The target is a peptidoglycan binding-like domain-containing protein from Streptomyces.

Target sequence: MTYRSHLAAVLTTVALVGGTLATAGPAQAAPNVPNISKGSGNRAGVLCVQRGVNNWAQRTGQGRPLVEDKLFGSKTEAWVKKFQRASRLSVDGIVGKNTGNSILDNLTNDGTWRSACYGYIPSTRR

Starting nanobody binder, numbered sequentially rather than by an antibody scheme: EVQLVESGGGLVQAGGSLRLSCVASGIDISDNAMAWYRQPPGNERDWVATIYDDDTFYADSVKGRFTVSRDNAKNTLYLQMNSLEPEDTATYYCWDNDNKIWGQGTLVTVSS

This is the structural model for those sequences.
Amino acid sequence: MTYRSHLAAVLTTVALVGGTLATAGPAQAAPNVPNISKGSGNRAGVLCVQRGVNNWAQRTGQGRPLVEDKLFGSKTEAWVKKFQRASRLSVDGIVGKNTGNSILDNLTNDGTWRSACYGYIPSTRR
Amino acid sequence: EVQLVESGGGLVQAGGSLRLSCVASGIDISDNAMAWYRQPPGNERDWVATIYDDDTFYADSVKGRFTVSRDNAKNTLYLQMNSLEPEDTATYYCWDNDNKIWGQGTLVTVSS
């Protein structure tokens, strides 16, 4: 007889377990997306970064400064750095998991966009 | 008056295909982020797919089987569902993210 408390832990990657306790365990369901920075070919990820930065900028009275064109150029880099500074992150213009977490946080009240972007930007979110 | 009206749901056998439509009236959806959600019986509404401009986004559980598209001339959003499984049984809802409007839903039942 095993004494593991063992109801909850395990049930994720699979449609095998309909509707039970498929809570994400420590094996994060987080996407394994490479960092996004200037020149990135991850167009969907870049769109998500631009929208998240724009949502933050709008909420903080700065309008929507980026054209959401899926092109991570110099203007997108500059605004990612502004976003990172305001969010107390490393100011490097590179969207890694920590910046990606903050991008997703700024998509949470944007209906479908948090769900749509989750698989396309780096994060530790579930 | 603004409406999203889904249609095309029904009973289909596993492995089958179905195409859902969502006709918008009173708004132009061409420039909007549009999405499909589904609510399995007794469960919460789950995101399925989003289309914005020419970009499409899919939940992992439907990638490769479902295709979201739209016809701007008909102001209509589509969901092509292939290789259907019993786990796809749900009421499917159309969502206009820009206007924050839900459709009434259309029921899809996938029998084994």

All structures and binding effects described here are model predictions, and none was measured experimentally.

The first design made the replacement F57L in the binder's CDR2. With it present, the predicted hold on the target loosened greatly. F57 had rested against target A44, W113, A116 and Y120, whereas leucine kept only A116 and Y120. The pose shifted, bringing binder Y37 onto target T112 while binder T50 left target A116 and binder N97 left target G111. Leucine was hydrophobic but apparently too small to span this patch.

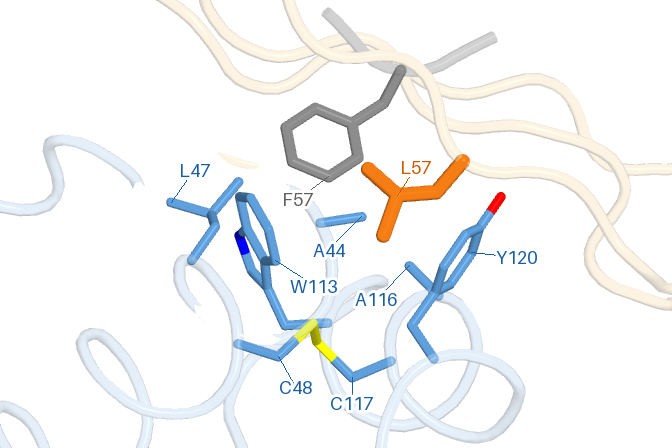
F57L, with the old side chain in gray, the new one in orange, and target residues including A44, W113, A116 and Y120 in blue. Only one of the repeated predictions is pictured each time, with dashes for its possible hydrogen bonds; the text follows the consensus of the predictions, so the two can differ.

The next design combined Y52L in CDR2 with N97K in CDR3. By the model's reckoning, it was a far weaker binder than the running best, still the starting sequence. Y52 had lain against target L47 and W113. N97 had touched target G111 and T112 and hydrogen-bonded to the T112 backbone. The model could not place the variant reliably, and the loss could not be assigned to either replacement alone.

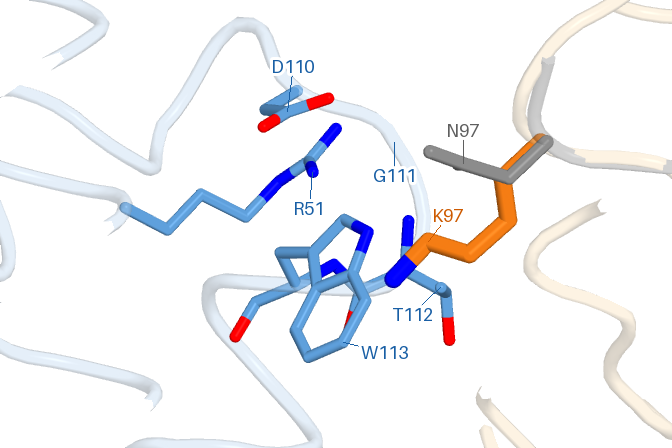
N97K laid onto the earlier pose, beside target R51, D110, G111, T112 and W113.

A35V, in the binder's CDR1, left the predicted hold much looser than that of the running best. A35 had only grazed target T112, and with valine no dependable binding arrangement emerged. So slight a contact explained little, though there may have been no room for valine's extra methyl groups.

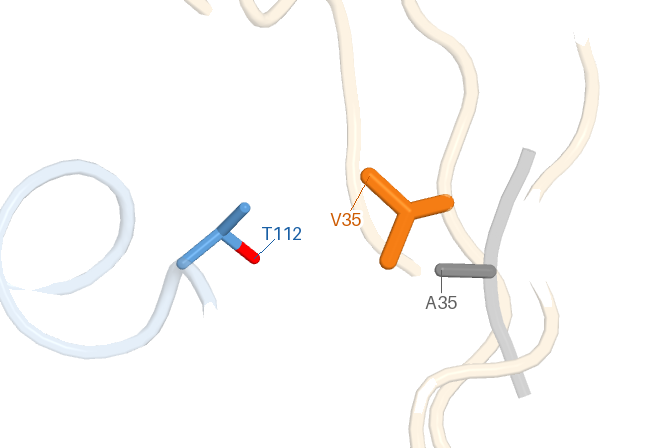
A35V near target T112.

With N97S in the binder, the computed hold slackened sharply. Serine still touched target T112 and formed a hydrogen bond to target D110, but it gave up the G111 contact and the bond to the T112 backbone. Binder Y52 also came away from target L47. The new hydrogen bond was apparently a poor substitute for the one that asparagine's longer side chain had reached.

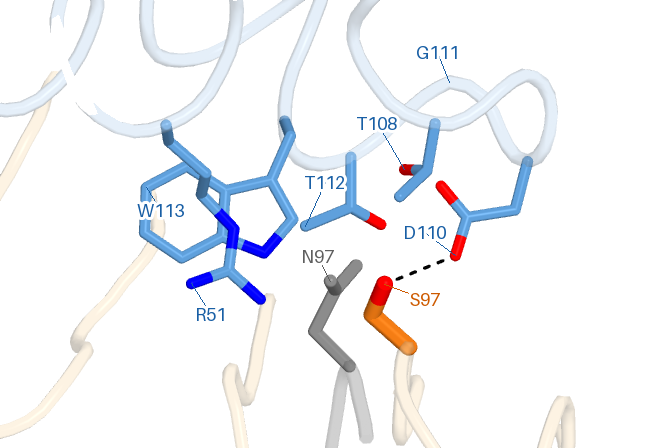
N97S with target D110, G111, T112 and W113 among the surrounding residues.

The model judged the Y52D variant a far weaker binder than the running best. Tyrosine had covered target L47 and W113, and with aspartate the binder's position became uncertain. A short, charged side chain offers little to such nonpolar partners and is costly to remove from water, which probably contributed to the loss.

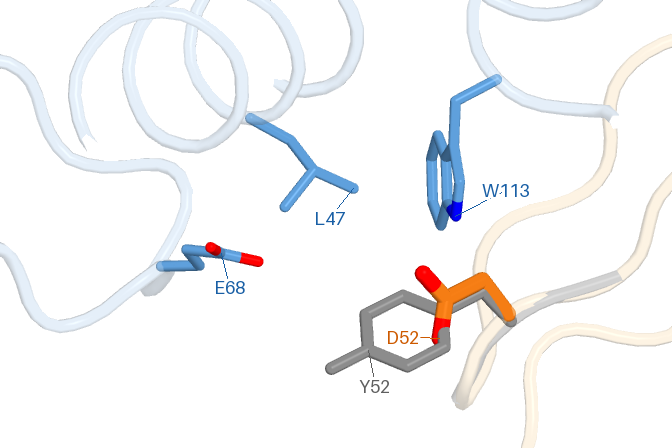
Y52D laid onto the earlier pose, near target L47, E68 and W113.

T50Q, in the binder's CDR2, left the modelled hold far looser. T50 had hydrogen-bonded to target T112 while fitting against both T112 and A116. The glutamine variant yielded no trustworthy complex. Glutamine can also form hydrogen bonds, so the result suggested that threonine's compact shape mattered as well as its polarity.

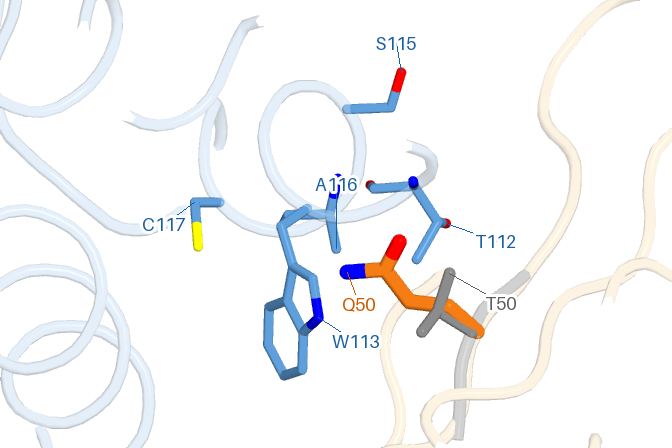
T50Q laid onto the earlier pose, beside target T112, W113, S115, A116 and C117.

When the binder carried F57W, its predicted hold stayed about the same. Tryptophan kept phenylalanine's contacts with target A44, W113, A116 and Y120, reached L47, and hydrogen-bonded to the A44 backbone. Binder D55 gained a salt bridge to target R43, but binder D54 lost its bridge to target K70, and binder T50 left target A116. Gains and losses may have cancelled, and the starting sequence remained the running best.

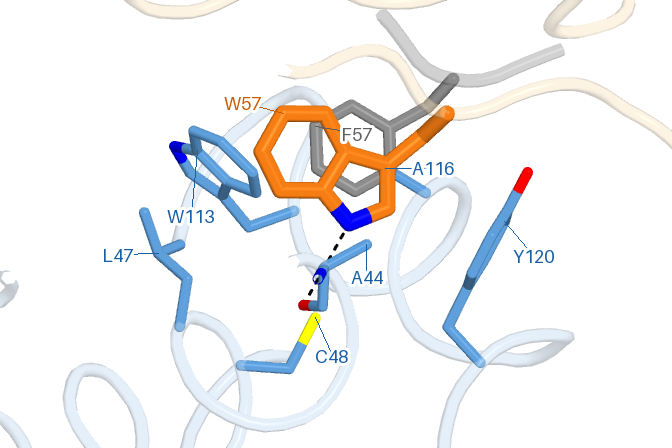
F57W among target A44, L47, C48, W113, A116 and Y120.

The next design paired Y58I in CDR2 with N97D in CDR3. By the model's reckoning, it was a stronger binder than the running best, and both replacements were carried forward. Y58 had only brushed target Y120, whereas I58 made a backbone hydrogen bond to it. Because that bond used the main chain, any help from isoleucine was probably indirect.

Binder D97, nearly the same shape as asparagine, kept the contacts with target G111 and T112 and the bond to the T112 backbone. It also put a negative charge near target D110, ordinarily a source of repulsion. Neither replacement was tested alone, so the gain belonged to the pair.

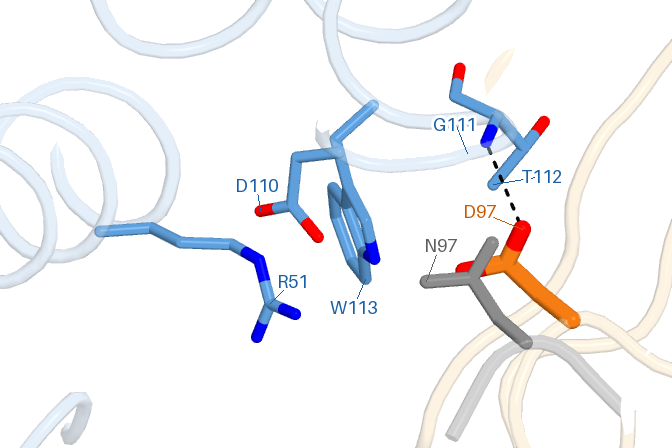
N97D beside target R51, D110, G111, T112 and W113.

N32D in CDR1, together with F57Y, left the predicted hold much as it was, and neither was kept. Binder position 32 made no lasting target contact as either residue. In the new running best, F57 touched target A44, L47, C48, W113, A116 and Y120. Tyrosine retained all but L47 and added a hydrogen bond to the A44 backbone, while binder T50 lost target A116. This similar aromatic ring seemed to be tolerated.

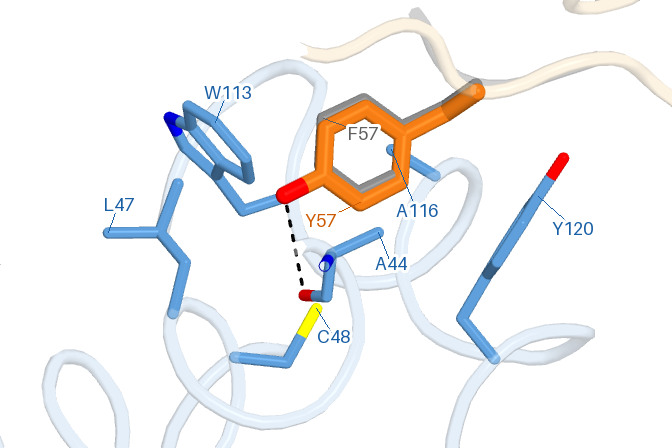
F57Y among target A44, L47, C48, W113, A116 and Y120.

With T50F and F57R both in the binder, the computed hold weakened severely. F50 pressed against target T112, W113 and A116 but could not make threonine's hydrogen bond. R57 bonded to the backbones of target A44 and A116 and still touched Y120, yet lost L47, C48 and W113.

Elsewhere, binder Y37 met target T112, but binder W47 lost its hydrogen bond to that residue, and binder D55 lost its contact and salt bridge with target K70. The new interactions apparently could not make up for those lost, although the effects of the two replacements could not be separated.

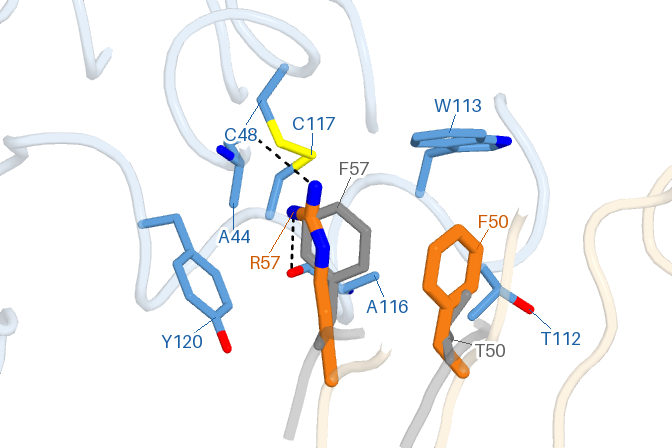
T50F and F57R near target A44, C48, T112, W113, A116 and Y120.

F57W was then tried in the binder carrying I58 and D97. The model rated it a stronger binder than the running best, and it was carried forward. Tryptophan covered the same patch as phenylalanine, apart from target C48, and added a hydrogen bond to the target A44 backbone, something its ring NH allows. Again binder D55 gained a salt bridge to target R43, and binder T50 left target A116.

The contacts did not clearly explain why a previously neutral replacement now helped. Its value evidently depended on the rest of the sequence.

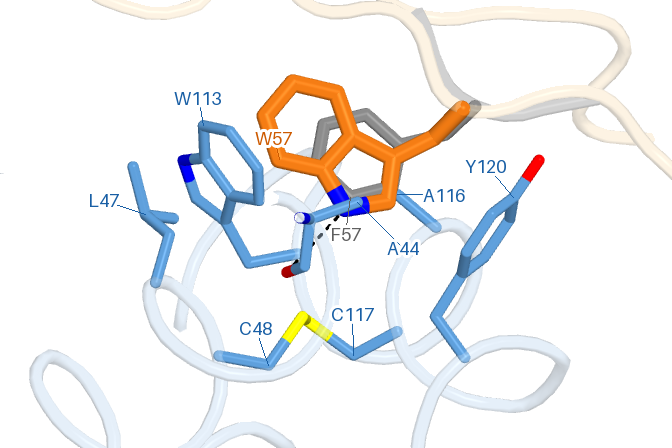
F57W with target A44, L47, C48, W113, A116, C117 and Y120.

D97Y left the binder's predicted hold far looser than that of the running best. By then D97 hydrogen-bonded to target W113 as well as to the T112 backbone, while touching G111 and T112. With tyrosine, the model found no convincing placement. Taken with the serine result, this suggested a site needing a polar group at about the reach of asparagine or aspartate.

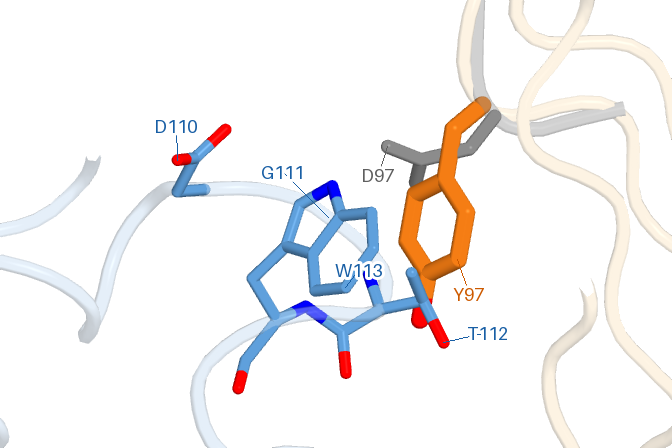
D97Y laid onto the earlier pose, beside target D110, G111, T112 and W113.

Once Y52W was introduced into the binder, the expected hold fell away steeply. Tyrosine's contacts with target L47 and W113 gave way to a complex that could not be modelled with confidence. Aromatic character alone was therefore insufficient, and the double ring may have been too bulky here.

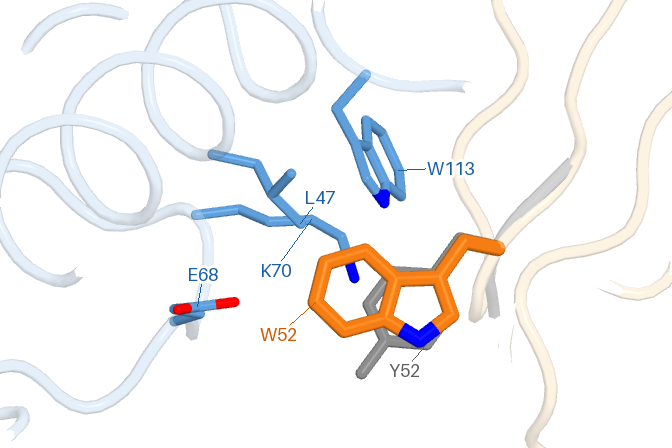
Y52W laid onto the earlier pose, near target L47, E68, K70 and W113.

By the model's reckoning, the Y52F variant was about as good a binder as the running best, which kept its tyrosine. Phenylalanine sat against target L47 and W113 just as tyrosine had. The hydroxyl thus seemed dispensable, and the results at binder position 52 together pointed to the six-membered aromatic ring as the useful part.

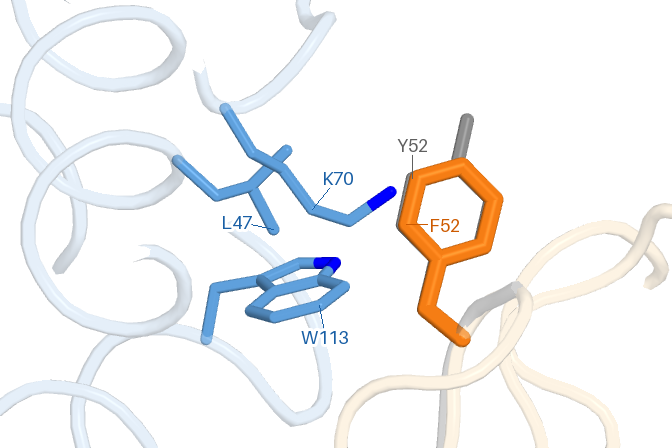
Y52F near target L47, K70 and W113, with the old binder laid onto the new pose.

D55L, in the binder's CDR2, left the predicted hold tighter and joined the running best. D55 had formed salt bridges with target R43 and K70 and had also leaned on K70. Leucine gave up the bridges and nestled against target R43, A44 and K70, while neighboring binder D54 took up a bridge to R43.

Arginine and lysine have nonpolar stems beneath their charged tips. The gain plausibly came from leucine covering those stems while adjacent aspartates paired with the charges.

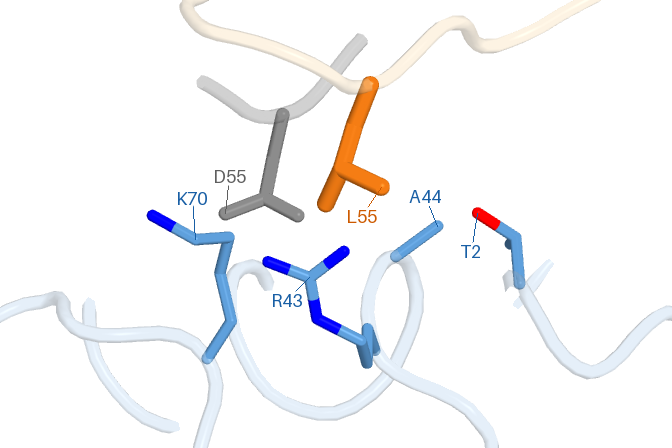
D55L beside target T2, R43, A44 and K70.

With W57T in the binder, the modelled hold loosened drastically. W57 had by then spanned target A44, L47, C48, W113, A116 and Y120 and bonded to the A44 backbone. The threonine variant had no reliable bound position. Like leucine before it, threonine probably left too much of this broad surface uncovered.

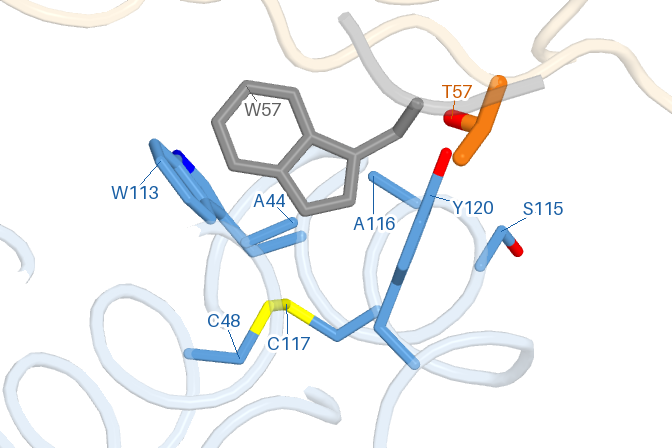
W57T near target A44, C48, W113, A116 and Y120.

The model considered the T56L variant, altered in CDR2, roughly as good a binder as the running best, and it was not kept. T56 had skimmed target A44 and Y120, and leucine skimmed only Y120. The position appeared too peripheral for added hydrophobic bulk to matter.

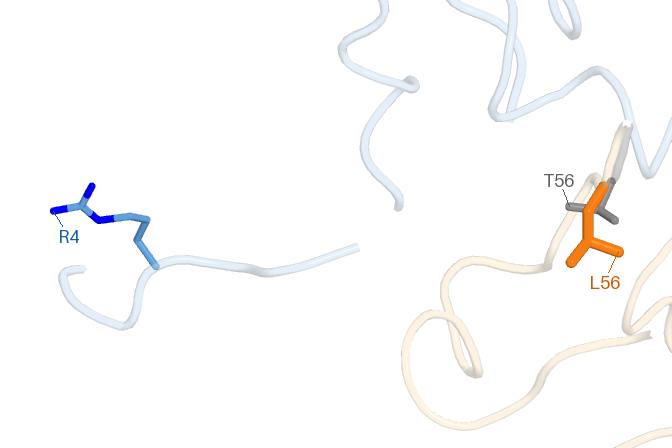
T56L with target R4.

The best design overall carried D55L, F57W, Y58I and N97D. It was predicted to bind far better than the starting nanobody, and its interface was modelled with confidence.

Final binder sequence: EVQLVESGGGLVQAGGSLRLSCVASGIDISDNAMAWYRQPPGNERDWVATIYDDLTWIADSVKGRFTVSRDNAKNTLYLQMNSLEPEDTATYYCWDDDNKIWGQGTLVTVSS

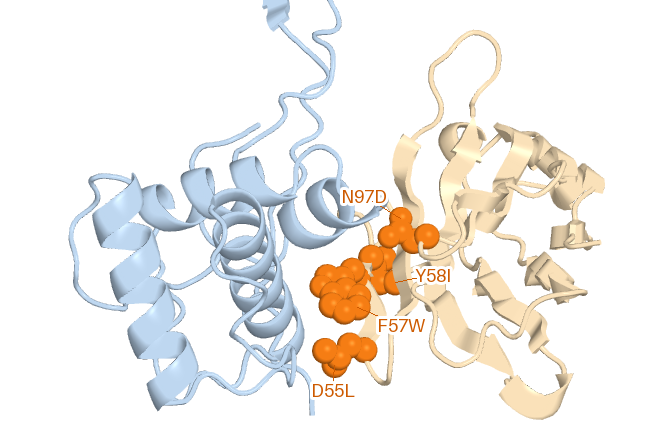
The whole final complex, with the target in pale blue, the binder in pale orange, and side chains that differ from the start as orange spheres.

For this target, the predictions favored aromatic cover of the largely helical patch formed by A44, L47, C48, W113, A116 and Y120. Binder position 57 needed a large aromatic side chain, with tryptophan best once I58 and D97 were present. Position 52 needed tyrosine or phenylalanine against target L47 and W113.

Around target T112, the predictions favored compact side chains: alanine at binder position 35, threonine at 50, and asparagine or aspartate at 97 to bond to the target backbone. D97 improved the design in company with I58, whose backbone bonded to target Y120. Binder A33 against target W113, and framework W47 against target T112, S115 and A116, also supported the interface but were never varied. At target R43 and K70, the favored arrangement was leucine at binder position 55, with D54 pairing with R43 and D53 with K70.

The replacements to avoid, on these predictions, were smaller nonaromatic residues at binder position 57, aspartate or tryptophan at 52, serine or tyrosine at 97, and added bulk at 35 or 50.